Side-chain replacements in a minibinder for a Chloroflexota nucleotidyltransferase domain

The starting design was a largely helical minibinder of 91 residues, and it had no reliably predicted position on its target, a polymerase beta nucleotidyltransferase domain-containing protein from Chloroflexota. All structures and outcomes described here were computed, and none was measured.

Target sequence: MSHHISPEQLARYRETHRKRREARARALAARREQAWAEARKAARLLKEEFGAQRVVLFGSLVREGGRFFDERSDIDLAVWGMGWRDLLRAWSRLNASPFTFAFDVMLIEDARPSLRERIEHEGVNL

Starting binder sequence: MSKIDSLVEIIFEAYEPRLTGEAPAYSADYIPTRYLARALEKAKKILPEEEADYIFEKLRKDKELSEAVANTNDPEEVKKAIRKFLEKLSQ

Here is the predicted structure of the unmutated complex.
Amino acid sequence: MSHHISPEQLARYRETHRKRREARARALAARREQAWAEARKAARLLKEEFGAQRVVLFGSLVREGGRFFDERSDIDLAVWGMGWRDLLRAWSRLNASPFTFAFDVMLIEDARPSLRERIEHEGVNL
Amino acid sequence: MSKIDSLVEIIFEAYEPRLTGEAPAYSADYIPTRYLARALEKAKKILPEEEADYIFEKLRKDKELSEAVANTNDPEEVKKAIRKFLEKLSQ
Repeated sequence: MSHHISPEQLARYRETHRKRREARARALAARREQAWAEARKAARLLKEEFGAQRVVLFGSLVREGGRFFDERSDIDLAVWGMGWRDLLRAWSRLNASPFTFAFDVMLIEDARPSLRERIEHEGVNL
Repeated sequence: MSKIDSLVEIIFEAYEPRLTGEAPAYSADYIPTRYLARALEKAKKILPEEEADYIFEKLRKDKELSEAVANTNDPEEVKKAIRKFLEKLSQ
């Protein structure tokens, strides 16, 4: 067990690190794709079964190409034209099978003005 | 612990992720539904479902509580605001 790291050992260490970073980046990219797919399915459910007029995806999945969306992130949806009672039932449906992501669903009238402006400017209609 | 004290603590759990920094930055502008839903389910363990539903519907719409919570990160001030809301509702 040498107290000196050879150039070859350092090269192997750096190559292992690079491969791990690349594998993680691919996994996060695949997770973002799946999150978008589930967000679109959620929007259809909200519109078709709960009467939502408009659904907008916002938050970390949207900002800066999803750079900050990771394995602990929620899918954030803003909804127009739905009541609070329906929202609770919809949220329960979205956080059960077959969905695999955690959803946070908000009525747009509950957003303070600054958040509403960000959703309108940065969000993606689904 | 009284039912009111318990309810204050249950409702406080809906705000706790913002106070600890676990919630998104925009959570100061609304309470994420998942936190309210968890708190509501706990409230139904100590209150009739209709009463819990009523309290949480009013809680969601209360501007005084919303403003108080938005302007502080002090857990005790949040709990005081929640208690004030509950006392107002019971009058």

Each mutant was made from the baseline, the best design up to that point, and compared with it. Replacements always refer to the binder.

The first mutant combined Asp29Gln in helix 2 with Arg34Asn and Leu36Ile in helix 3, and it was a poorer predicted binder. It removed a charge of each sign and moved a hydrophobic branch nearer the backbone. Neither design docked convincingly, so no contact could explain the decline.

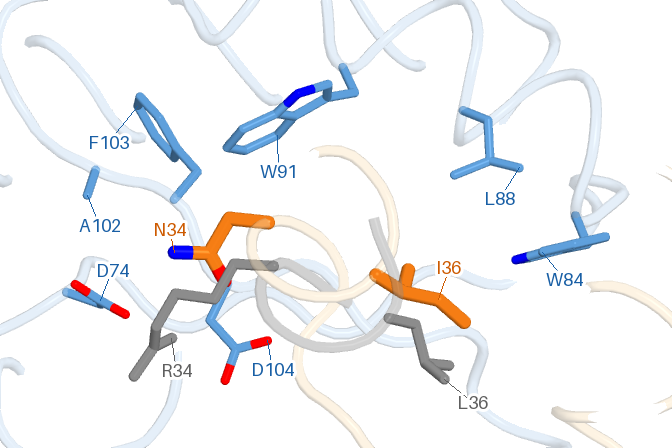
Arg34Asn and Leu36Ile near target Asp74, Trp84, Leu88 and Trp91, with old side chains gray, new ones orange and target residues blue. Each close-up shows one of several predicted models, with close polar atoms joined by dashes; the text counts only contacts that most of the models share.

With Thr33Lys and Arg34Tyr in helix 3 and Glu67Gln in helix 5, predicted affinity decreased. A positive charge moved one place along helix 3, an aromatic ring took its former position, and helix 5 lost an acid. The binder's placement stayed uncertain.

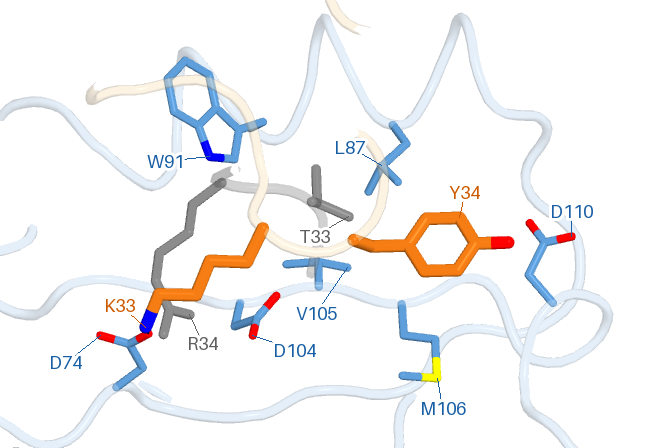
Thr33Lys and Arg34Tyr with target Asp74, Trp91, Asp104 and Val105.

Leu40Tyr in helix 3, together with Glu67Leu, left predicted affinity about the same. Neither the aromatic ring nor the extra hydrophobic surface brought a defined interface, and the starting design remained the baseline.

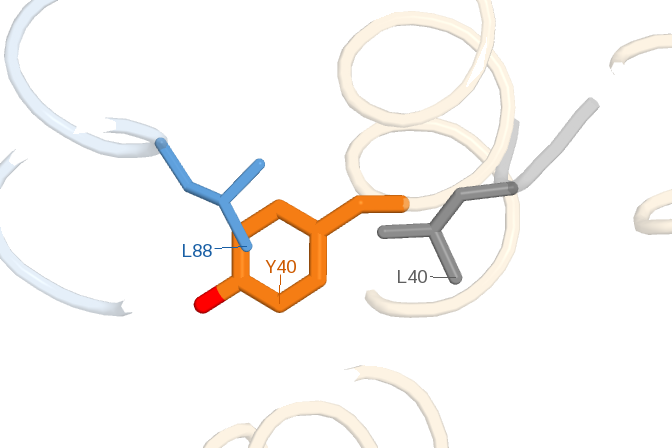
Leu40Tyr beside target Leu88.

A mutant carrying Tyr30Thr in the loop before helix 3, Arg60Lys in helix 4 and Ala70Pro in helix 5 was predicted to bind more weakly. Threonine offers much less surface than tyrosine, and proline lacks the amide hydrogen that a helix normally uses. Either could have contributed, but there were no dependable contacts to compare.

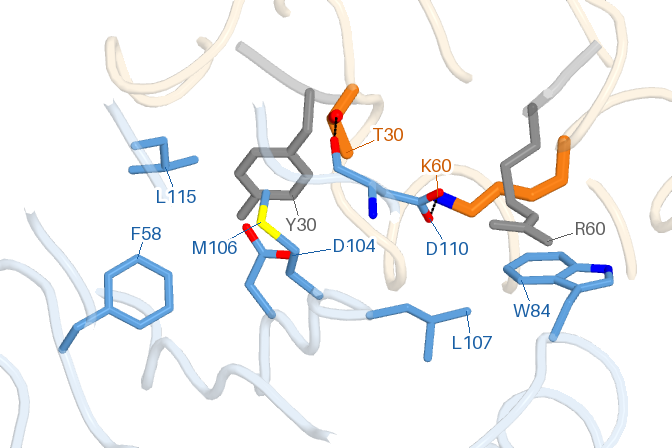
Tyr30Thr and Arg60Lys with target Trp84, Asp104, Met106 and Asp110.

Leu36Val alone made no appreciable difference to predicted binding. Shortening this helix 3 side chain preserved its hydrophobic character and left the docking unresolved, so the replacement was not kept.

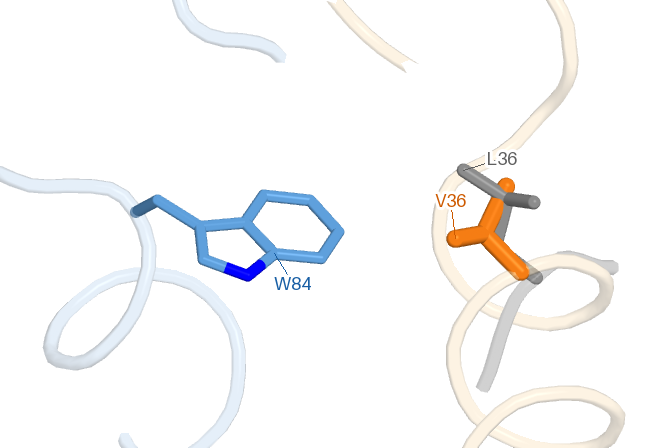
Leu36Val beside target Trp84.

Asp29Asn, combined with Glu57Asp and Arg60His in helix 4, gave a poorer predicted binder. These replacements neutralized one acid, shortened another and exchanged arginine for a mostly uncharged ring. With no settled binding mode, the cause could not be traced.

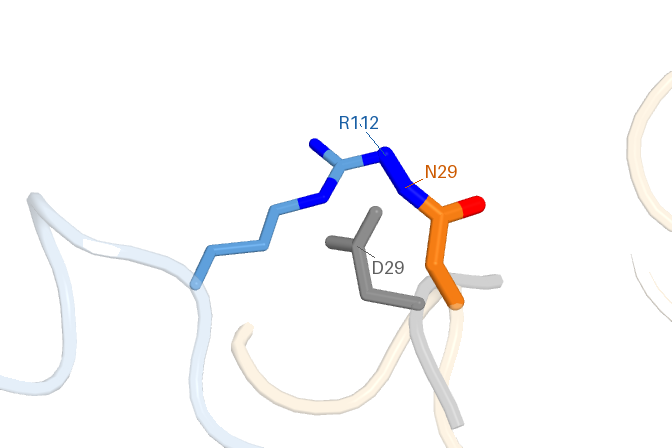
Asp29Asn near target Arg112, with the old binder laid onto the new pose.

The loop replacements Tyr30Trp and Pro32Gln, made with Arg60Ile, decreased predicted affinity. Removing proline may have loosened the loop, and tryptophan needs more room than tyrosine, but the complex was too uncertain to support either explanation.

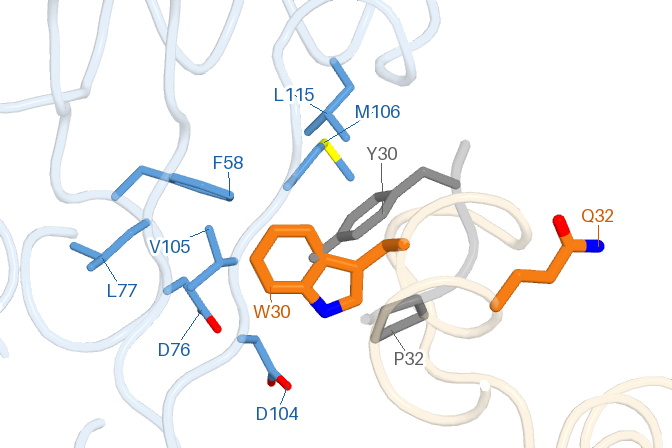
Tyr30Trp and Pro32Gln with target Phe58, Asp76, Asp104 and Met106.

Tyr26Gln, in helix 2, was predicted to weaken binding. Glutamine can form hydrogen bonds, as tyrosine can, but has no aromatic ring. Because the replacement came alone, it suggested that the tyrosine was useful, although no partner on the target could yet be assigned.

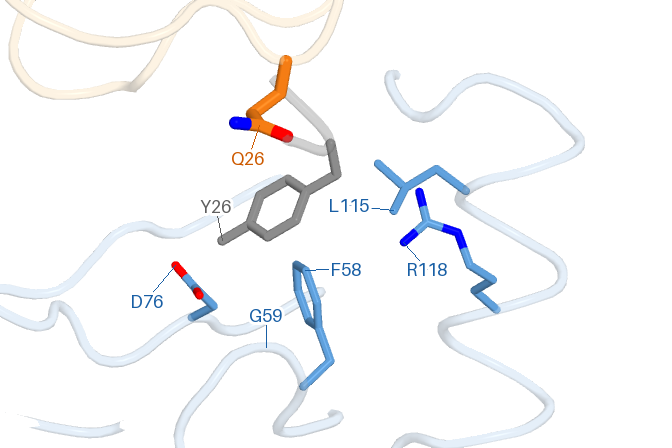
Tyr26Gln with target Phe58, Asp76 and Leu115.

Arg34Trp was a poorer predicted binder. A bulky, neutral ring was evidently no substitute for the flexible, charged side chain in helix 3. The docking was again indeterminate, and the baseline was still the starting design.

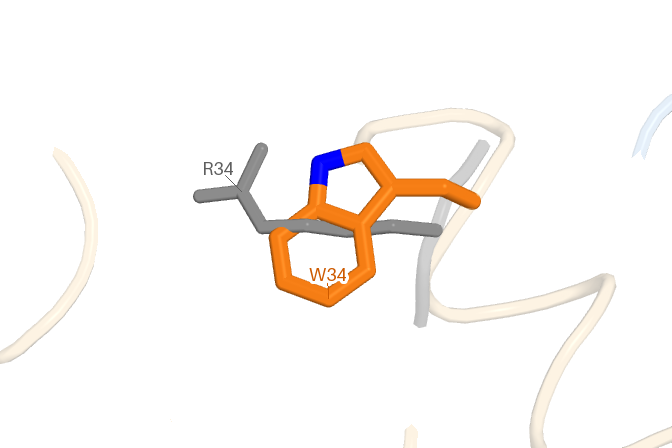
Arg34Trp, with the old binder laid onto the new pose and no target residue close enough to draw.

When Arg34Lys was paired with Glu67Asp, the modelled interface improved, and the binder took up a well-defined position. Lys34 formed a salt bridge with target Asp74 and lay against target Trp91, while Asp67 paired with target Arg112. Lysine plausibly suited its site because its methylene chain could cover an aromatic ring while its amino group reached an acid. Both replacements conserved charge, which pointed to side-chain shape or reach, though their contributions could not be separated. This mutant became the baseline.

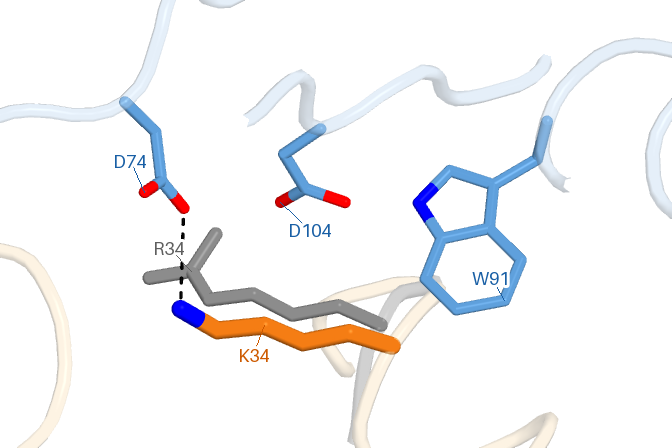
Arg34Lys with target Asp74, Trp91 and Asp104.

Arg60Lys, now made alone, caused a large decrease in predicted affinity. In the baseline, Arg60 in helix 4 had rested against target Trp84 and formed a salt bridge with target Asp110. With lysine, the binder as a whole lost its defined position. Keeping the positive charge was therefore not enough in this background, perhaps because lysine fitted the site differently from the flat guanidinium group of arginine.

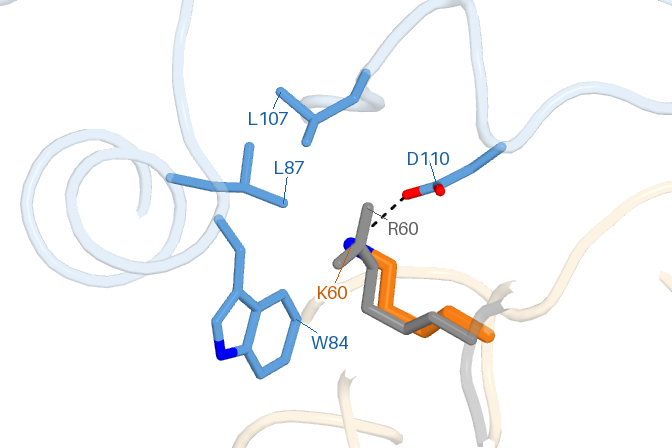
Arg60Lys with target Trp84, Leu87, Leu107 and Asp110.

Lys58Gln in helix 4, combined with Asp67Glu, left predicted binding essentially unchanged. Neither residue at position 58 touched the target consistently, and Glu67 kept the salt bridge that Asp67 had made with target Arg112. An acid of either length could apparently reach this flexible partner. The baseline was retained.

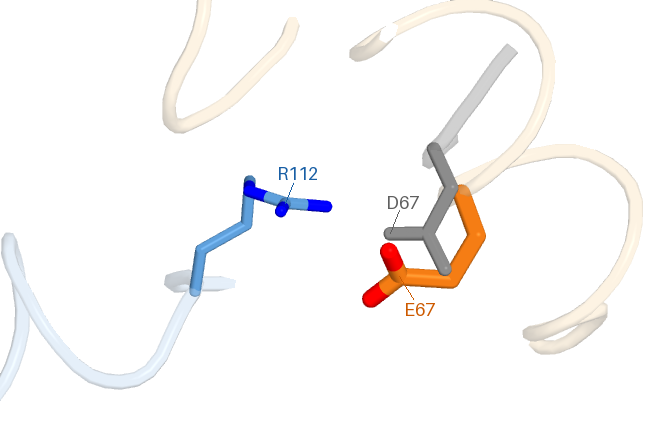
Asp67Glu beside target Arg112.

With Ala37Tyr in helix 3 and Asp67Gln, the modelled interface deteriorated. Ala37 had only grazed target Leu88 and Trp91, and Asp67 had paired with target Arg112, whereas the mutant could no longer be placed reliably. Tyrosine may have been too large for the gap, and neutral glutamine could not form a salt bridge. Either replacement, or both, could have been responsible.

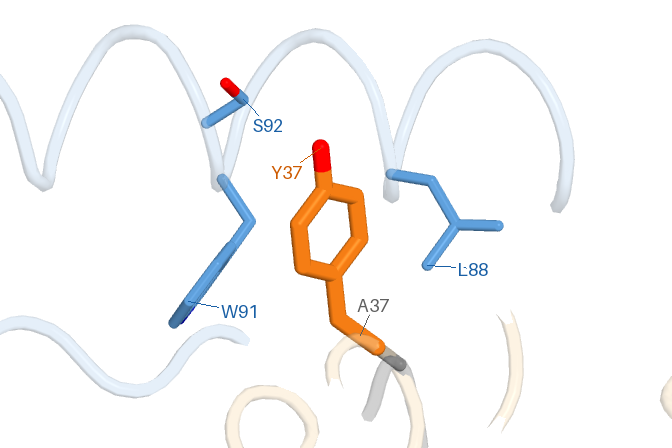
Ala37Tyr with target Leu88, Trp91 and Ser92.

Ala70Val had little effect on predicted affinity. Valine in helix 5 lay against target Arg112 just as alanine had, while binder Asp29 lost its contact with the same arginine. The added methyl groups brought no net advantage, and alanine stayed.

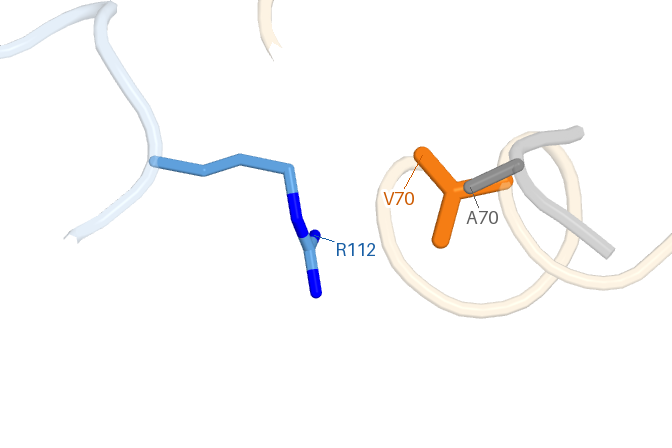
Ala70Val beside target Arg112.

The mutant with Ile11Leu in helix 1 and Asp53Asn and Arg60Ser in helix 4 was predicted to bind far more tightly. Position 11 had no persistent contact with the target before or after. Asn53 gave up the salt bridge from Asp53 to target Arg85 and only brushed target Trp84 and Arg85. Ser60 made a hydrogen bond to target Trp84, in place of the contacts of Arg60 with that ring and with target Asp110.

Other binder residues gained contacts: Lys61 took over the pairing with target Asp110, Asp29 formed a salt bridge with target Arg112, and Tyr26 settled against target Met106. One reading is that the small serine let the binder seat itself better while its neighbour supplied the charge, which lysine at position 60 would have been too long to allow. Arginine was clearly dispensable here, but no single replacement could be credited with the gain. All three entered the baseline.

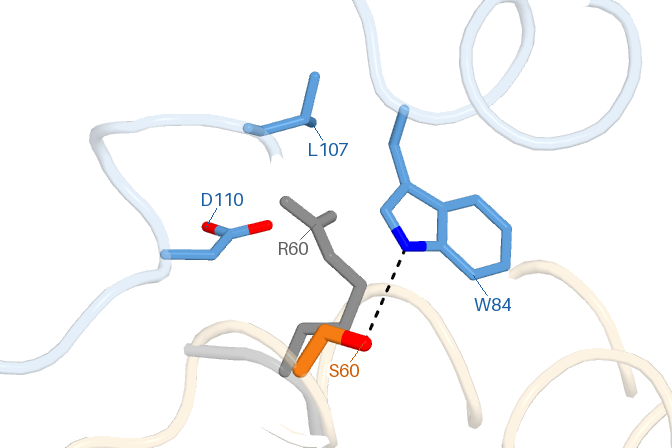
Arg60Ser with target Trp84, Leu107 and Asp110.

Lys58Gln, made alone on this baseline, was a much poorer predicted binder. Neither side chain held a contact with the target, yet the interface shifted elsewhere. Binder Tyr26 lost its hydrogen bond to target Asp104 and its contact with Met106. Binder Tyr30 exchanged a hydrogen bond to the backbone of target Val105 for one to Asp104, and came against Leu115. The contacts did not reveal how position 58 caused this. Since the same replacement had been tolerated alongside Asp67Glu, its effect seemed to depend on the surrounding sequence. Lys58 was kept.

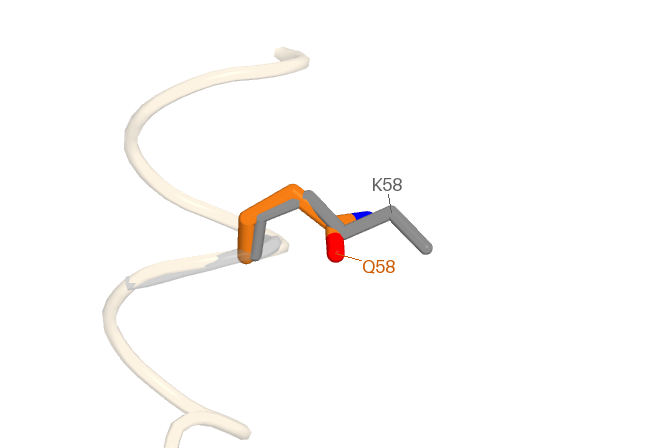
Lys58Gln, with no target residue close enough to draw.

Ala37Val increased predicted affinity. Alanine in helix 3 had by now been resting against target Trp91, and valine kept that contact with a larger hydrophobic surface. The neighbouring binder residue Leu36 also gained a contact with target Trp84. A modest increase in size probably filled the space beside Trp91 better, where the much larger tyrosine may have crowded it. The replacement was carried forward.

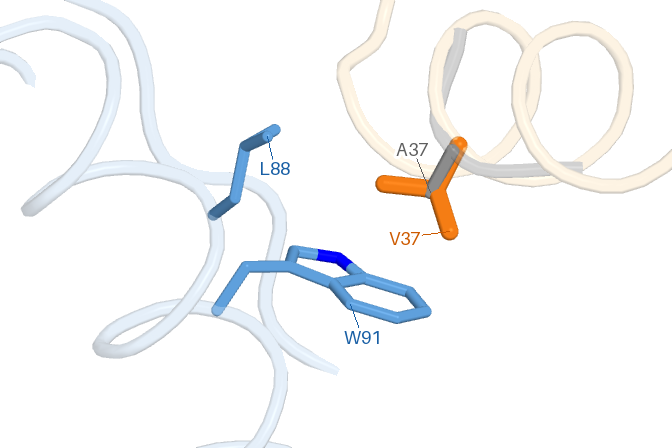
Ala37Val with target Leu88 and Trp91.

This mutant was the best design overall, with a confidently modelled interface and far better predicted binding than the start. It carried Ile11Leu, Arg34Lys, Ala37Val, Asp53Asn, Arg60Ser and Glu67Asp.

Final binder sequence: MSKIDSLVEILFEAYEPRLTGEAPAYSADYIPTKYLVRALEKAKKILPEEEANYIFEKLSKDKELSDAVANTNDPEEVKKAIRKFLEKLSQ

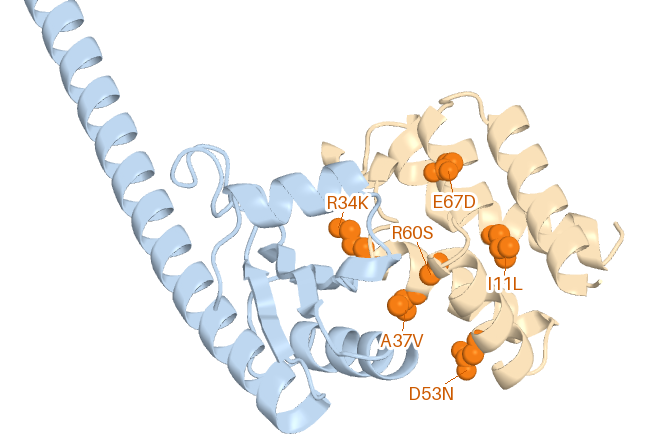
The final complex, with the target pale blue, the binder pale orange and side chains that differ from the start as orange spheres.

The predictions favored a binder that covered the target's helical Trp84 and Trp91 with closely fitting side chains. Binder Thr33, Lys34 and Val37 met Trp91, while Leu36, Phe56 and Glu57 lay against Trp84 and Ser60 made a hydrogen bond to it. The target's strands were engaged by residues that offered both surface and hydrogen bonds. Binder Tyr26 contacted target Phe58, Met106 and Leu115 and bonded to Asp76 and Asp104, while Tyr30 and Thr33 bonded to the backbone of target Val105.

Around these contacts, the models favored complementary charges: lysines at binder positions 34 and 61 for target Asp74 and Asp110, acids at 29 and 67 for target Arg112, and Glu50 for target Arg85, although several of these were never varied alone. Position 37 did best with a medium-sized hydrophobic residue, position 67 accepted either acid, and position 70 needed nothing larger than alanine. The predictions argued against glutamine at 26, tryptophan at 34, lysine at 60 and, less directly, a large ring at 37. In the later background they also favored keeping Lys58, even though it lay outside the interface.